Designing a minibinder for yeast m7GpppX diphosphatase

The target is the m7GpppX diphosphatase of budding yeasts (Saccharomycetales), and the binder is a helical protein of 65 residues. All structures and binding effects here are predicted by computer, not measured in a laboratory.

Target sequence: MSSSMLIHELAAKFVPTQILKTDTQTKTVVILGAIDGVNAIASLEKTAFAISEVGQATLGKLVDTILLINNNDVYFWSLANLVQDLERNPGVKLNFIYPASETHILKYGLQKHHMVAETPELYSEVVEPFIATQKGDRIQWVYNILFKGKESESFVHHETDPTLGFVLLPDMKWDRNTMDALYLITIVNRTDIASVRDINGSHVDYLQEILAKIRHVVSLTYPVAADQLRLFVHYQPSYYHFHIHVVNVAHPGLGDGLNVGKAILLDDVIENVKLVPDYYQRRTLYYQLGENHALWEKVKEYGQK

Starting binder: MQELLDQLTPEEREKFEEFMEFMAGLSNDDDDGSSTFDFIMSLTPEQFAFQFNFFRELLEAEEEQ

A model of the two together, with the target as the first chain:
């Protein structure tokens, strides 16, 4: 059976049984169902407008059917169908997982999130030991990039000093052409900072220098001004090697990446340790954590004491 | 994309999958992988080729050193 014929048969045979996840902001739905009695997952996401088409064509060439809902003075409220063209403006992204395992069902379903109040004691007793299990093989790709990727054409910028150096890379999700969606990752060369918990007043000059250099390099490389850049870190980070997110403030869809309780402005990190040198060692850190995160069960167990 | 993947040995394909999950996870605030696979599958051919070429550069540099 050809891949094209297979996908049509999967869609035709799919019998929905449960909605696993709905996200109205990303306009996605994930549906559990069955195909010939075997579990399957279908994911639908409405696509974004093709910007090159919207800015250049008359509306009569973009929309097919228009239904006026209401109007008042100069305001017109309507629904419309877009002209259908799978190559230029597909209506939805449609993905299947078939057969779907119980692992797939758990991973693609709605994940509960919790706010964690991480005291210094919770950090030292639970989080710090967890971090120790996450180094080594888990971050080998960080070391491969920093120390084996010399002169890579993939680097936007590379400074080799072992303390002050860093690599600047485009995020995999950025198309490298849409400037409003500019997203870069800075991976620092030094290995002694896993997260903000390792930052103190001795790092102020270092952080100020890196922040200034990133703003300078990015604004020279791309038509995005330094004051249009948002520089932040995550706590908890996905990898325990200090890295900085560099994003156009106009970015249309970072999702959870900018949530309160996740993203911390690098400027705020610098100011906090200028005012209180051991700020990140003394304070409780508040952050979100999903139930599928490897750290969650350990934090939960500690709180049950 | 299949044409590029066919250039890899089975061992290299496993490393490439690890690399892609790592790269996707750098910006992901949840590392459980629930949305990462959908995103990797939605990359344009150009985005995919960029990551593939970067992987090959890293792999070749490792072999030379």
């Amino acid at each position: 059976m050809s891949s094209s014929m297979l996908i049509h048969e999967l869609a035709a045979k799919f019998v929905p049984t449960q909605i696993l996840k709905t996200d109205t902001q990303t306009k996605t739905v994930v549906i559990l169902g069955a195909i010939d009695g075997v579990n399957a997952i279908a994911s639908l996401e409405k696509t974004a407008f093709a910007i090159s088409e919207v800015g250049q064509a008359t509306l009569g060439k973009l929309v097919d059917t228009i239904l006026l809902i209401n109007n008042n003075d100069v305001y017109f409220w309507s629904l419309a169908n877009l002209v259908q063209d799978l190559e230029r403006n597909p209506g939805v992204k449609l993905n299947f997982i078939y057969p779907a395992s119980e692992t797939h069902i758990l991973k693609y379903g709605l994940q509960k999130h919790h706010m964690v109040a991480e005291t210094p004691e919770l950090y030292s007793e639970v989080v710090e030991p967890f971090i120790a299990t996450q180094k080594g093989d888990r971050i080998q790709w960080v070391y491969n990039i920093l120390f084996k990727g010399k002169e890579s054409e993939s680097f936007v910028h590379h400074e080799t000093d072992p303390t002050l150096g860093f690599v600047l890379l485009p995020d995999m999700k950025w198309d490298r052409n849409t400037m409003d969606a500019l997203y870069l990752i800075t991976i620092v060369n030094r290995t002694d900072i896993a997260s903000v918990r390792d930052i103190n007043g001795s790092h102020v000059d270092y952080l100020q220098e890196i922040l200034a250099k990133i703003r300078h390099v990015v604004s020279l490389t791309y038509p995005v001004a330094a004051d249009q850049l948002r520089l932040f870190v995550h706590y908890q980070p996905s990898y325990y090697h200090f890295h900085i997110h560099v994003v156009n403030v106009a970015h249309p869809g970072l999702g959870d990446g900018l949530n309160v309780g996740k993203a911390i402005l690098l400027d705020d990190v610098i100011e906090n340790v200028k005012l209180v040198p051991d700020y990140y060692q003394r304070r409780t850190l508040y952050y979100q954590l999903g139930e599928n995160h490897a750290l969650w069960e350990k934090v939960k167990e500690y709180g049950q004491k | 994309m299949q044409e590029l993947l066919d250039q890899l040995t089975p061992e290299e394909r496993e490393k490439f999958e690890e690399f892609m999950e790592f790269m996707a996870g750098l910006s992901n605030d949840d590392d459980d992988g629930s949305s990462t696979f959908d995103f990797i599958m939605s990359l344009t051919p150009e985005q995919f080729a960029f990551q593939f070429n970067f992987f090959r550069e890293l792999l070749e540099a490792e072999e030379e050193q």

Below, residues numbered up to 65 belong to the binder, and higher numbers to the target. At the start, the binder's second and fourth helices set F19, F22, F55 and L58 against the target's W141. M20, F39, L43 and Q51 gather around M172, and an acidic loop follows the second helix. Each design is made from the incumbent, the best so far, and compared with it.

1. S27 hydrogen-bonds to D171, F39 rests on M172 and K173, Q47 on D175, and E57 bonds to S152. What do S27Y, F39W, Q47L and E57L do? The design underperforms in silico. Y27 gains packing around P170 and Y183, but the side-chain bonds to D171 and S152 disappear, which may cost more.

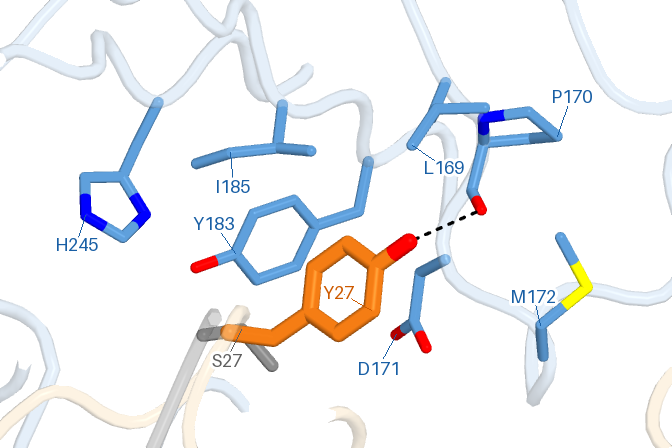
S27Y near P170, D171 and Y183, with the old side chain gray, the new one orange and target residues blue. The close-ups each come from a single predicted structure, whose polar contacts are dashed; the discussion ignores those that don't recur across predictions.

2. How do D31Q and E62Y fare, where D31 has no stable contact and E62 grazes K148? Predicted affinity is lower. Q31 finds no partner, while Y62 reaches Q140. Lost packing elsewhere, including F22 on Y239, may contribute.

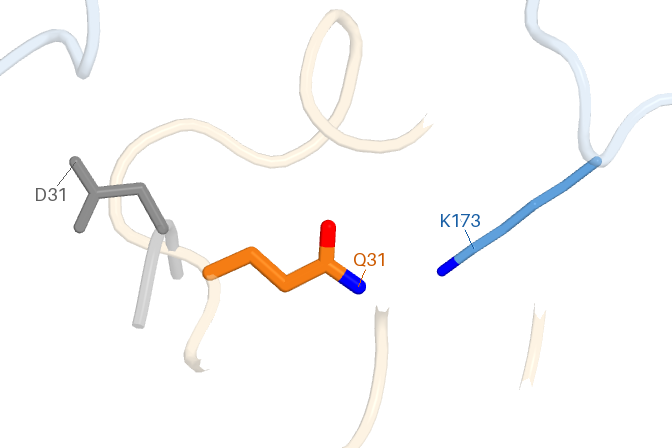
D31Q near K173, with the old binder overlaid on the new pose.

3. D29 skims H234, S238 and K262, S42 skims K93, Q47 meets D175, and F50 lies on S154, P170 and R176. What follows from D29L, S42A, Q47Y and F50L? This is a poorer predicted binder. The pose shifts, L29 moves to K173, and L50 only brushes R176, perhaps too small to replace the ring.

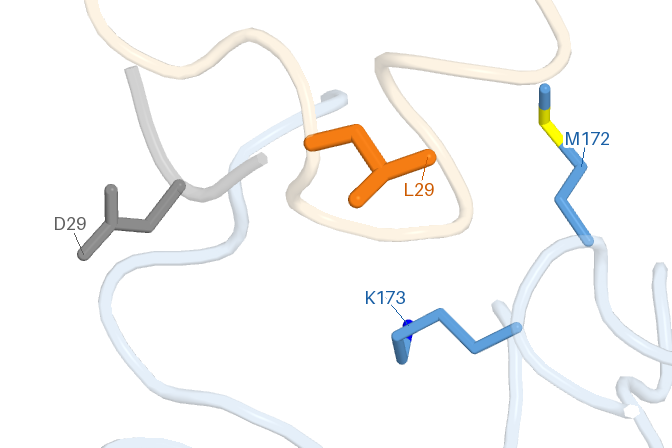
D29L near M172 and K173, with the old binder overlaid on the new pose.

4. D30 sits near the like-charged D256, S34 touches K107, and F39 and F50 pack as before. What about D30S, S34A, F39I and F50Y? The design comes out ahead in the prediction and becomes the incumbent, carrying all four edits forward. Y50 keeps the ring's packing and bonds to the S154 backbone, while the backbones of S30 and A34 bond to S238 and K107. Added bonds and relieved repulsion plausibly help, though no edit is isolated.

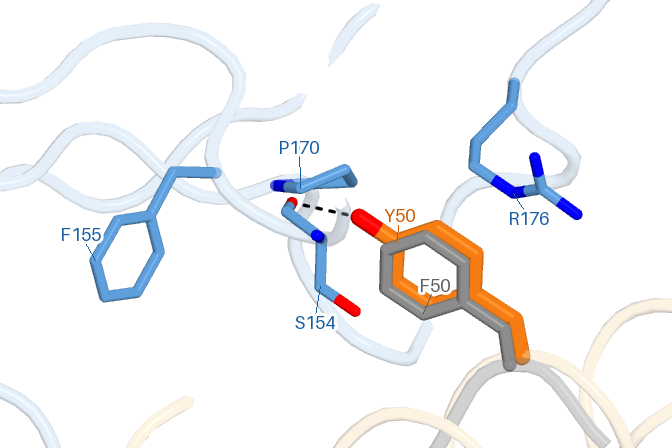
F50Y among S154, P170 and R176.

5. F37 lies on I97 and Y108, D38 grazes Y108, I39 meets M172 and K173, and Y50 holds S154, P170 and R176. Where do F37E, D38M, I39V and Y50H lead? Predicted affinity is about the same, and the incumbent stays. H50 retains only R176, a loss possibly offset by E37's salt bridge to K107 and M38's packing on Y108.

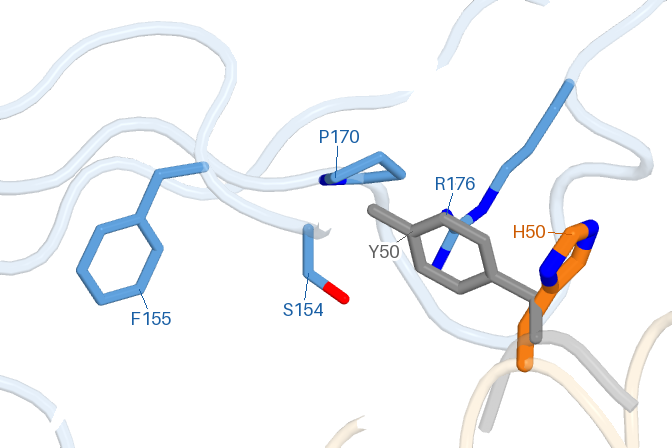
Y50H among S154, P170 and R176.

6. S30 bonds to S238, Y50 holds S154, P170 and R176, Q51 touches M172, and L58 covers W141 and I145. How do S30V, Y50E, Q51M and L58V compare? The set is computed to be unfavorable. V30 loses its bond and V58 leaves I145. E50 forms a salt bridge with R176, apparently too little compensation for the lost packing.

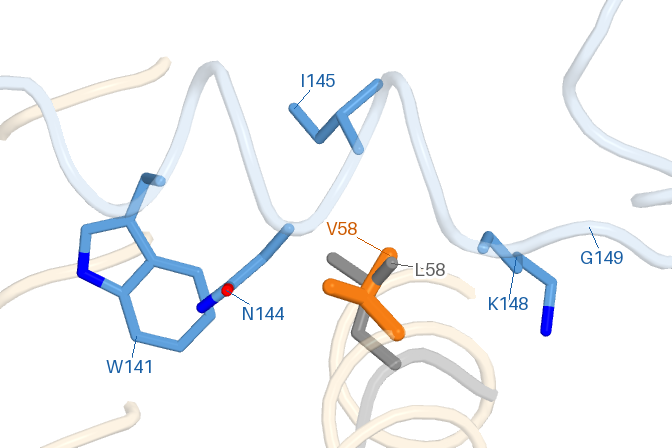
L58V beside W141, N144 and I145.

7. F19 touches W141, L26 fits among I185, I187, Y239 and H243, I39 meets M172 and K173, and F54 spans I145, S154, F155 and L169. What happens with F19Y, L26V, I39F and F54S? Predicted affinity is far lower. V26 reaches only I185 and Y239, and S54 merely bonds to S154. Underfilling two largely hydrophobic sites is a likely cause.

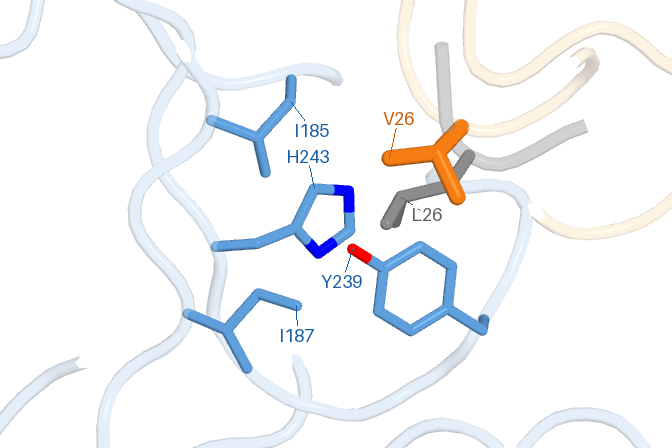
L26V among I185, I187, Y239 and H243.

8. F19 and F22 share W141, with F22 also on V142 and Y239, while A34 and F37 both touch Y108. What is the effect of F19I, F22Y, A34E and F37Y? The design falls far behind in the prediction. No reliable pose emerges, so contacts cannot explain the loss.

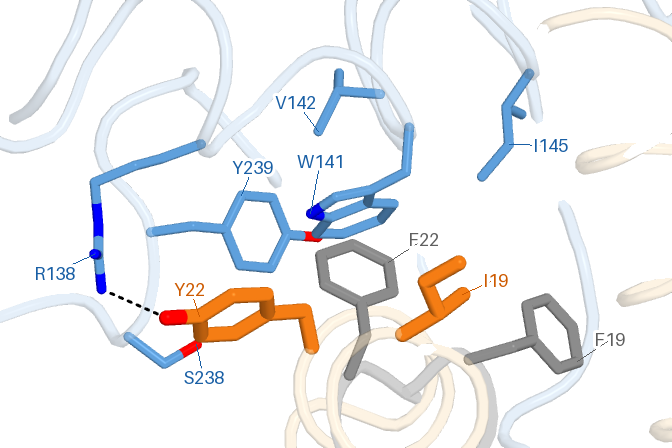
F22Y and F19I near W141, V142 and Y239.

9. With F22 on W141, V142 and Y239, and Q51 on M172, what do F22H and Q51Y change? The prediction is roughly level, and neither edit is kept. H22 hydrogen-bonds to D137, W141 and Y239, and Y51 to the P170 and M172 backbones. These gains may balance packing lost by F54 and F55.

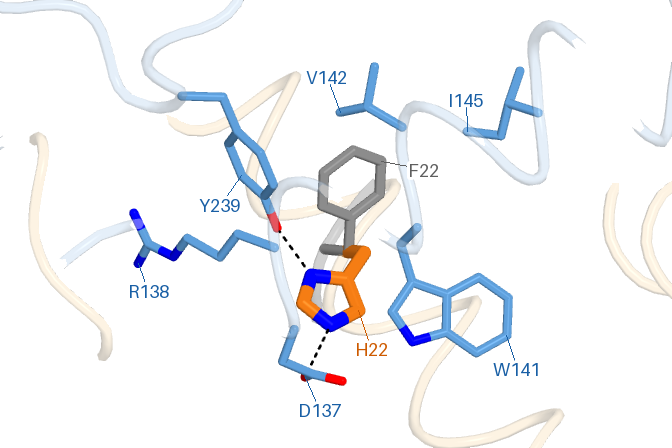
F22H among D137, W141 and Y239.

10. S27 bonds to D171 and K173, and D29 now bonds to H234, H243 and H245, while D38 and S42 make only glancing contact. How do S27K, D29S, D38Y and S42E perform? They yield a far poorer predicted binder. E42 pairs with K173, but K27 brings like charge near that lysine, and S29 loses H243 and H245. Serine probably cannot replace the carboxylate's reach across the histidines.

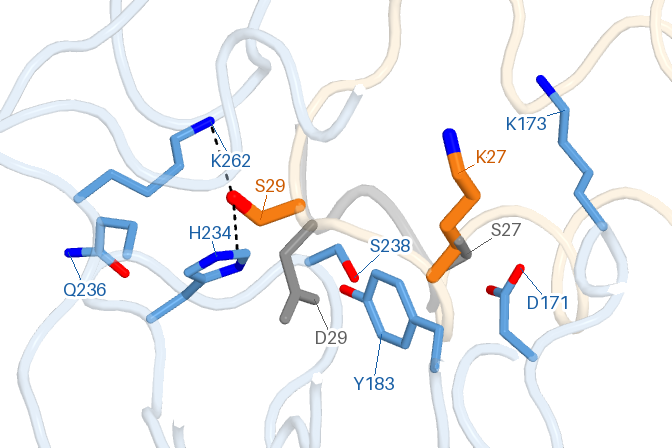
D29S and S27K near D171, K173, H234 and K262.

11. G33 grazes K107, and F37 lies on I97 and Y108. What comes of G33P and F37E? The design outperforms the incumbent in silico and replaces it, keeping both edits. P33 packs on K107 and N292, while E37 has no lasting contact. Proline may also stiffen the loop, but its share of the gain is untested.

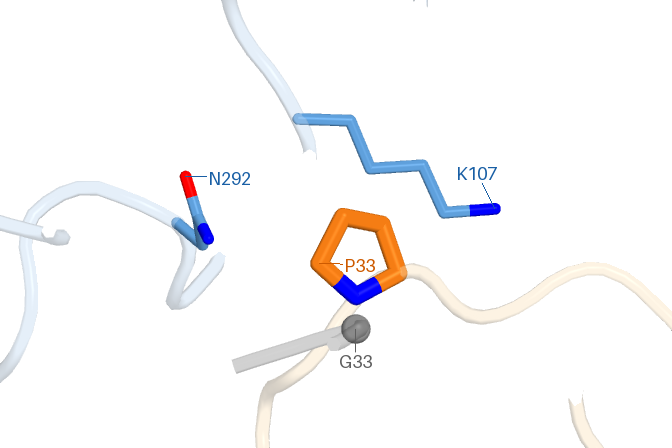
G33P beside K107 and N292.

12. D31 now bonds to Q111, and S42 brushes K173. How does the binder respond to D31G and S42N? It comes out behind in the prediction. G31 loses its partner, N42 hardly touches the target, and N28 gives up bonds to Y183 and L254. Glycine may loosen the loop.

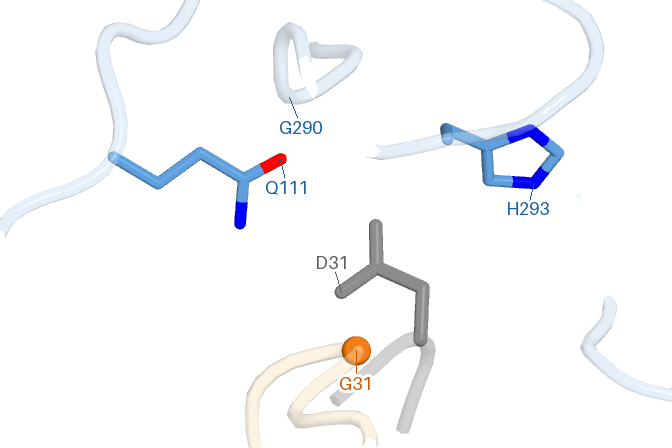
D31G near Q111, G290 and H293.

13. F54 spans I145, S154, F155 and L169, while E57 bonds to S152 and S154 near the acidic E153. What about F54L and E57Q? Predicted affinity hardly moves, so the incumbent remains. L54 keeps only S154 and F155. Q57 preserves both serine bonds without the repulsion, which may compensate.

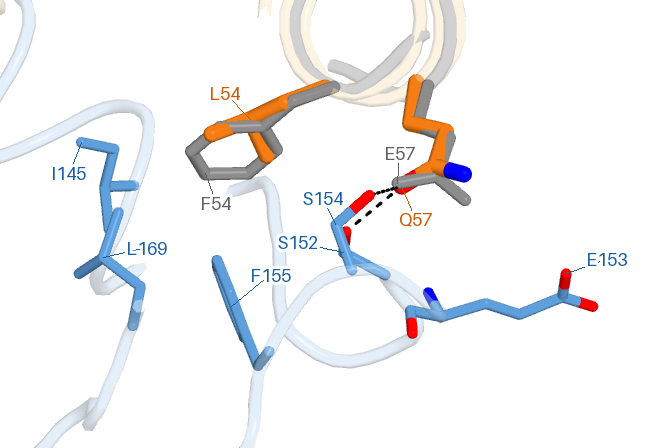
F54L and E57Q near S152, E153, S154 and F155.

14. F19 touches W141, M23 touches M172, G25 bonds to S238, and D29 engages the three histidines. What results from F19M, M23V, G25V and D29Y? The combination is computed to be strongly unfavorable. V25 gains packing but loses its backbone bond, and Y29 leaves the histidines for K173. That polar site probably cannot accommodate a bulky ring.

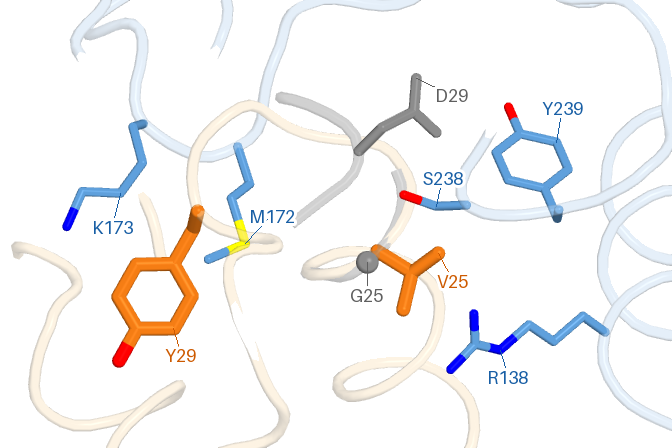
D29Y and G25V near K173, S238 and Y239, with the old binder overlaid on the new pose.

15. E18 grazes W141, and N28 bonds to Y183, L254 and K262. Where do E18L and N28Y leave the design? It underperforms in silico. L18 remains marginal, and Y28 packs on Y183 and L254. Bonds are lost at F22 and E57, but the contacts offer no clear explanation.

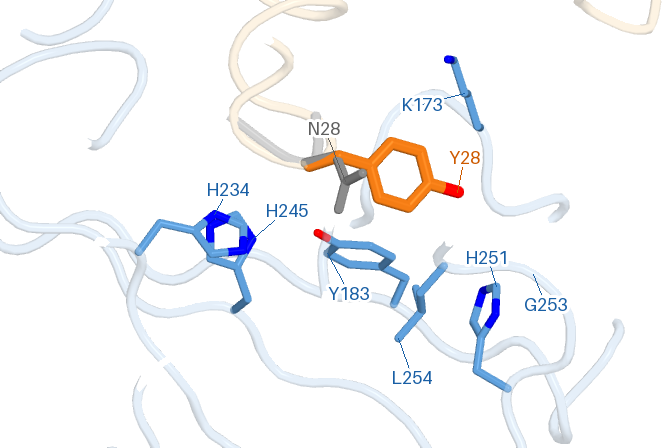
N28Y near Y183, H234 and L254.

16. F22 covers W141, V142 and Y239, L26 meets Y239 and H243, L43 touches M172, and E46 skims R176. How do F22V, L26Y, L43F and E46Q turn out? Predicted affinity drops sharply. V22 loses V142 and Y239, while Y26 reaches V142, I187 and H241. The larger residue at 26 seems unable to make up for the missing ring at 22.

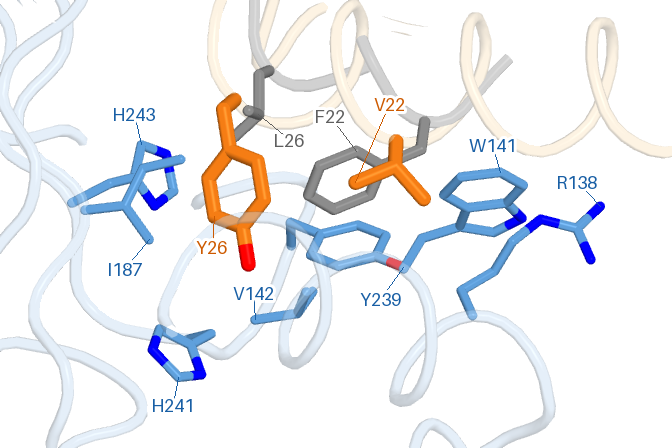
L26Y and F22V among W141, V142, Y239 and H243.

17. M23 rests on M172, and E57 bonds to S152, S154 and the E153 backbone. What do M23L and E57R bring? The result is a poorer predicted binder. L23 keeps its contact, but R57 loses those bonds. Arginine may be too long here, despite its opposite charge to E153.

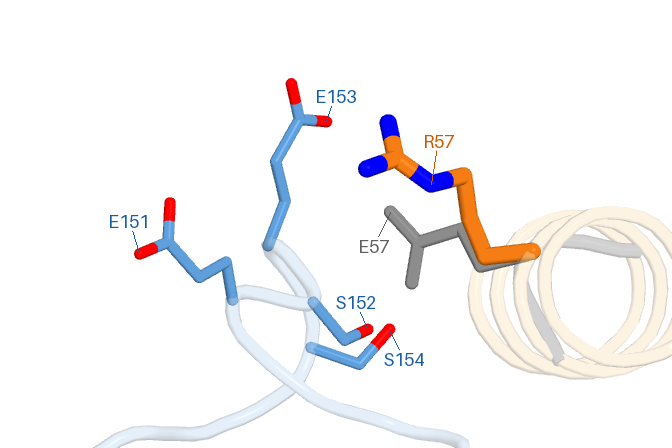
E57R beside S152, E153 and S154.

The best overall is design 11, a far better predicted binder than the start, with a confidently modelled interface. It carries D30S, G33P, S34A, F37E, F39I and F50Y.

Final binder: MQELLDQLTPEEREKFEEFMEFMAGLSNDSDDPASTEDIIMSLTPEQFAYQFNFFRELLEAEEEQ

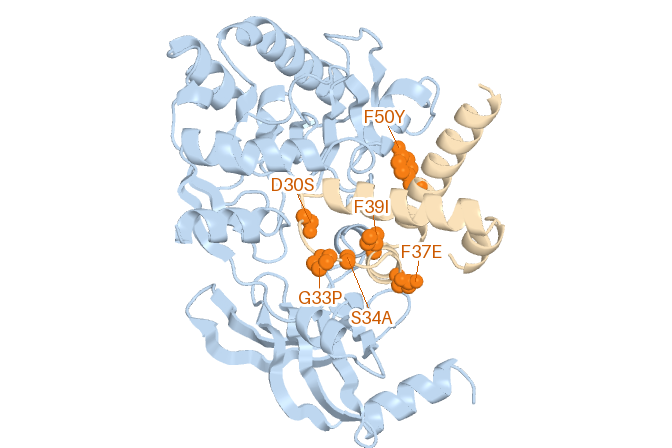
The final complex, with the target pale blue, the binder pale orange and side chains that differ from the start as orange spheres.

What does this target want? Since edits came in groups, preferences at single positions are inferences. The predictions favor hydrophobic cover for W141 and I145 from F19, F22, F54, F55 and L58, with leucine at 26 against Y239 and H243, and M20, M23, I39 and L43 around M172. Histidine at 22 and leucine at 54 appear tolerable. Tyrosine at 50 supplies both packing and a bond to S154.

In the loop, they favor aspartate at 29 for the histidines, S27 for D171, D31 for Q111, a small neutral residue at 30 and proline at 33. Position 57 suits glutamate or glutamine, which can bond to S152 and S154. They disfavor replacing D29, placing bulk at 27 or 28, putting glycine at 31 or arginine at 57, and shrinking the hydrophobic anchors to valine or serine.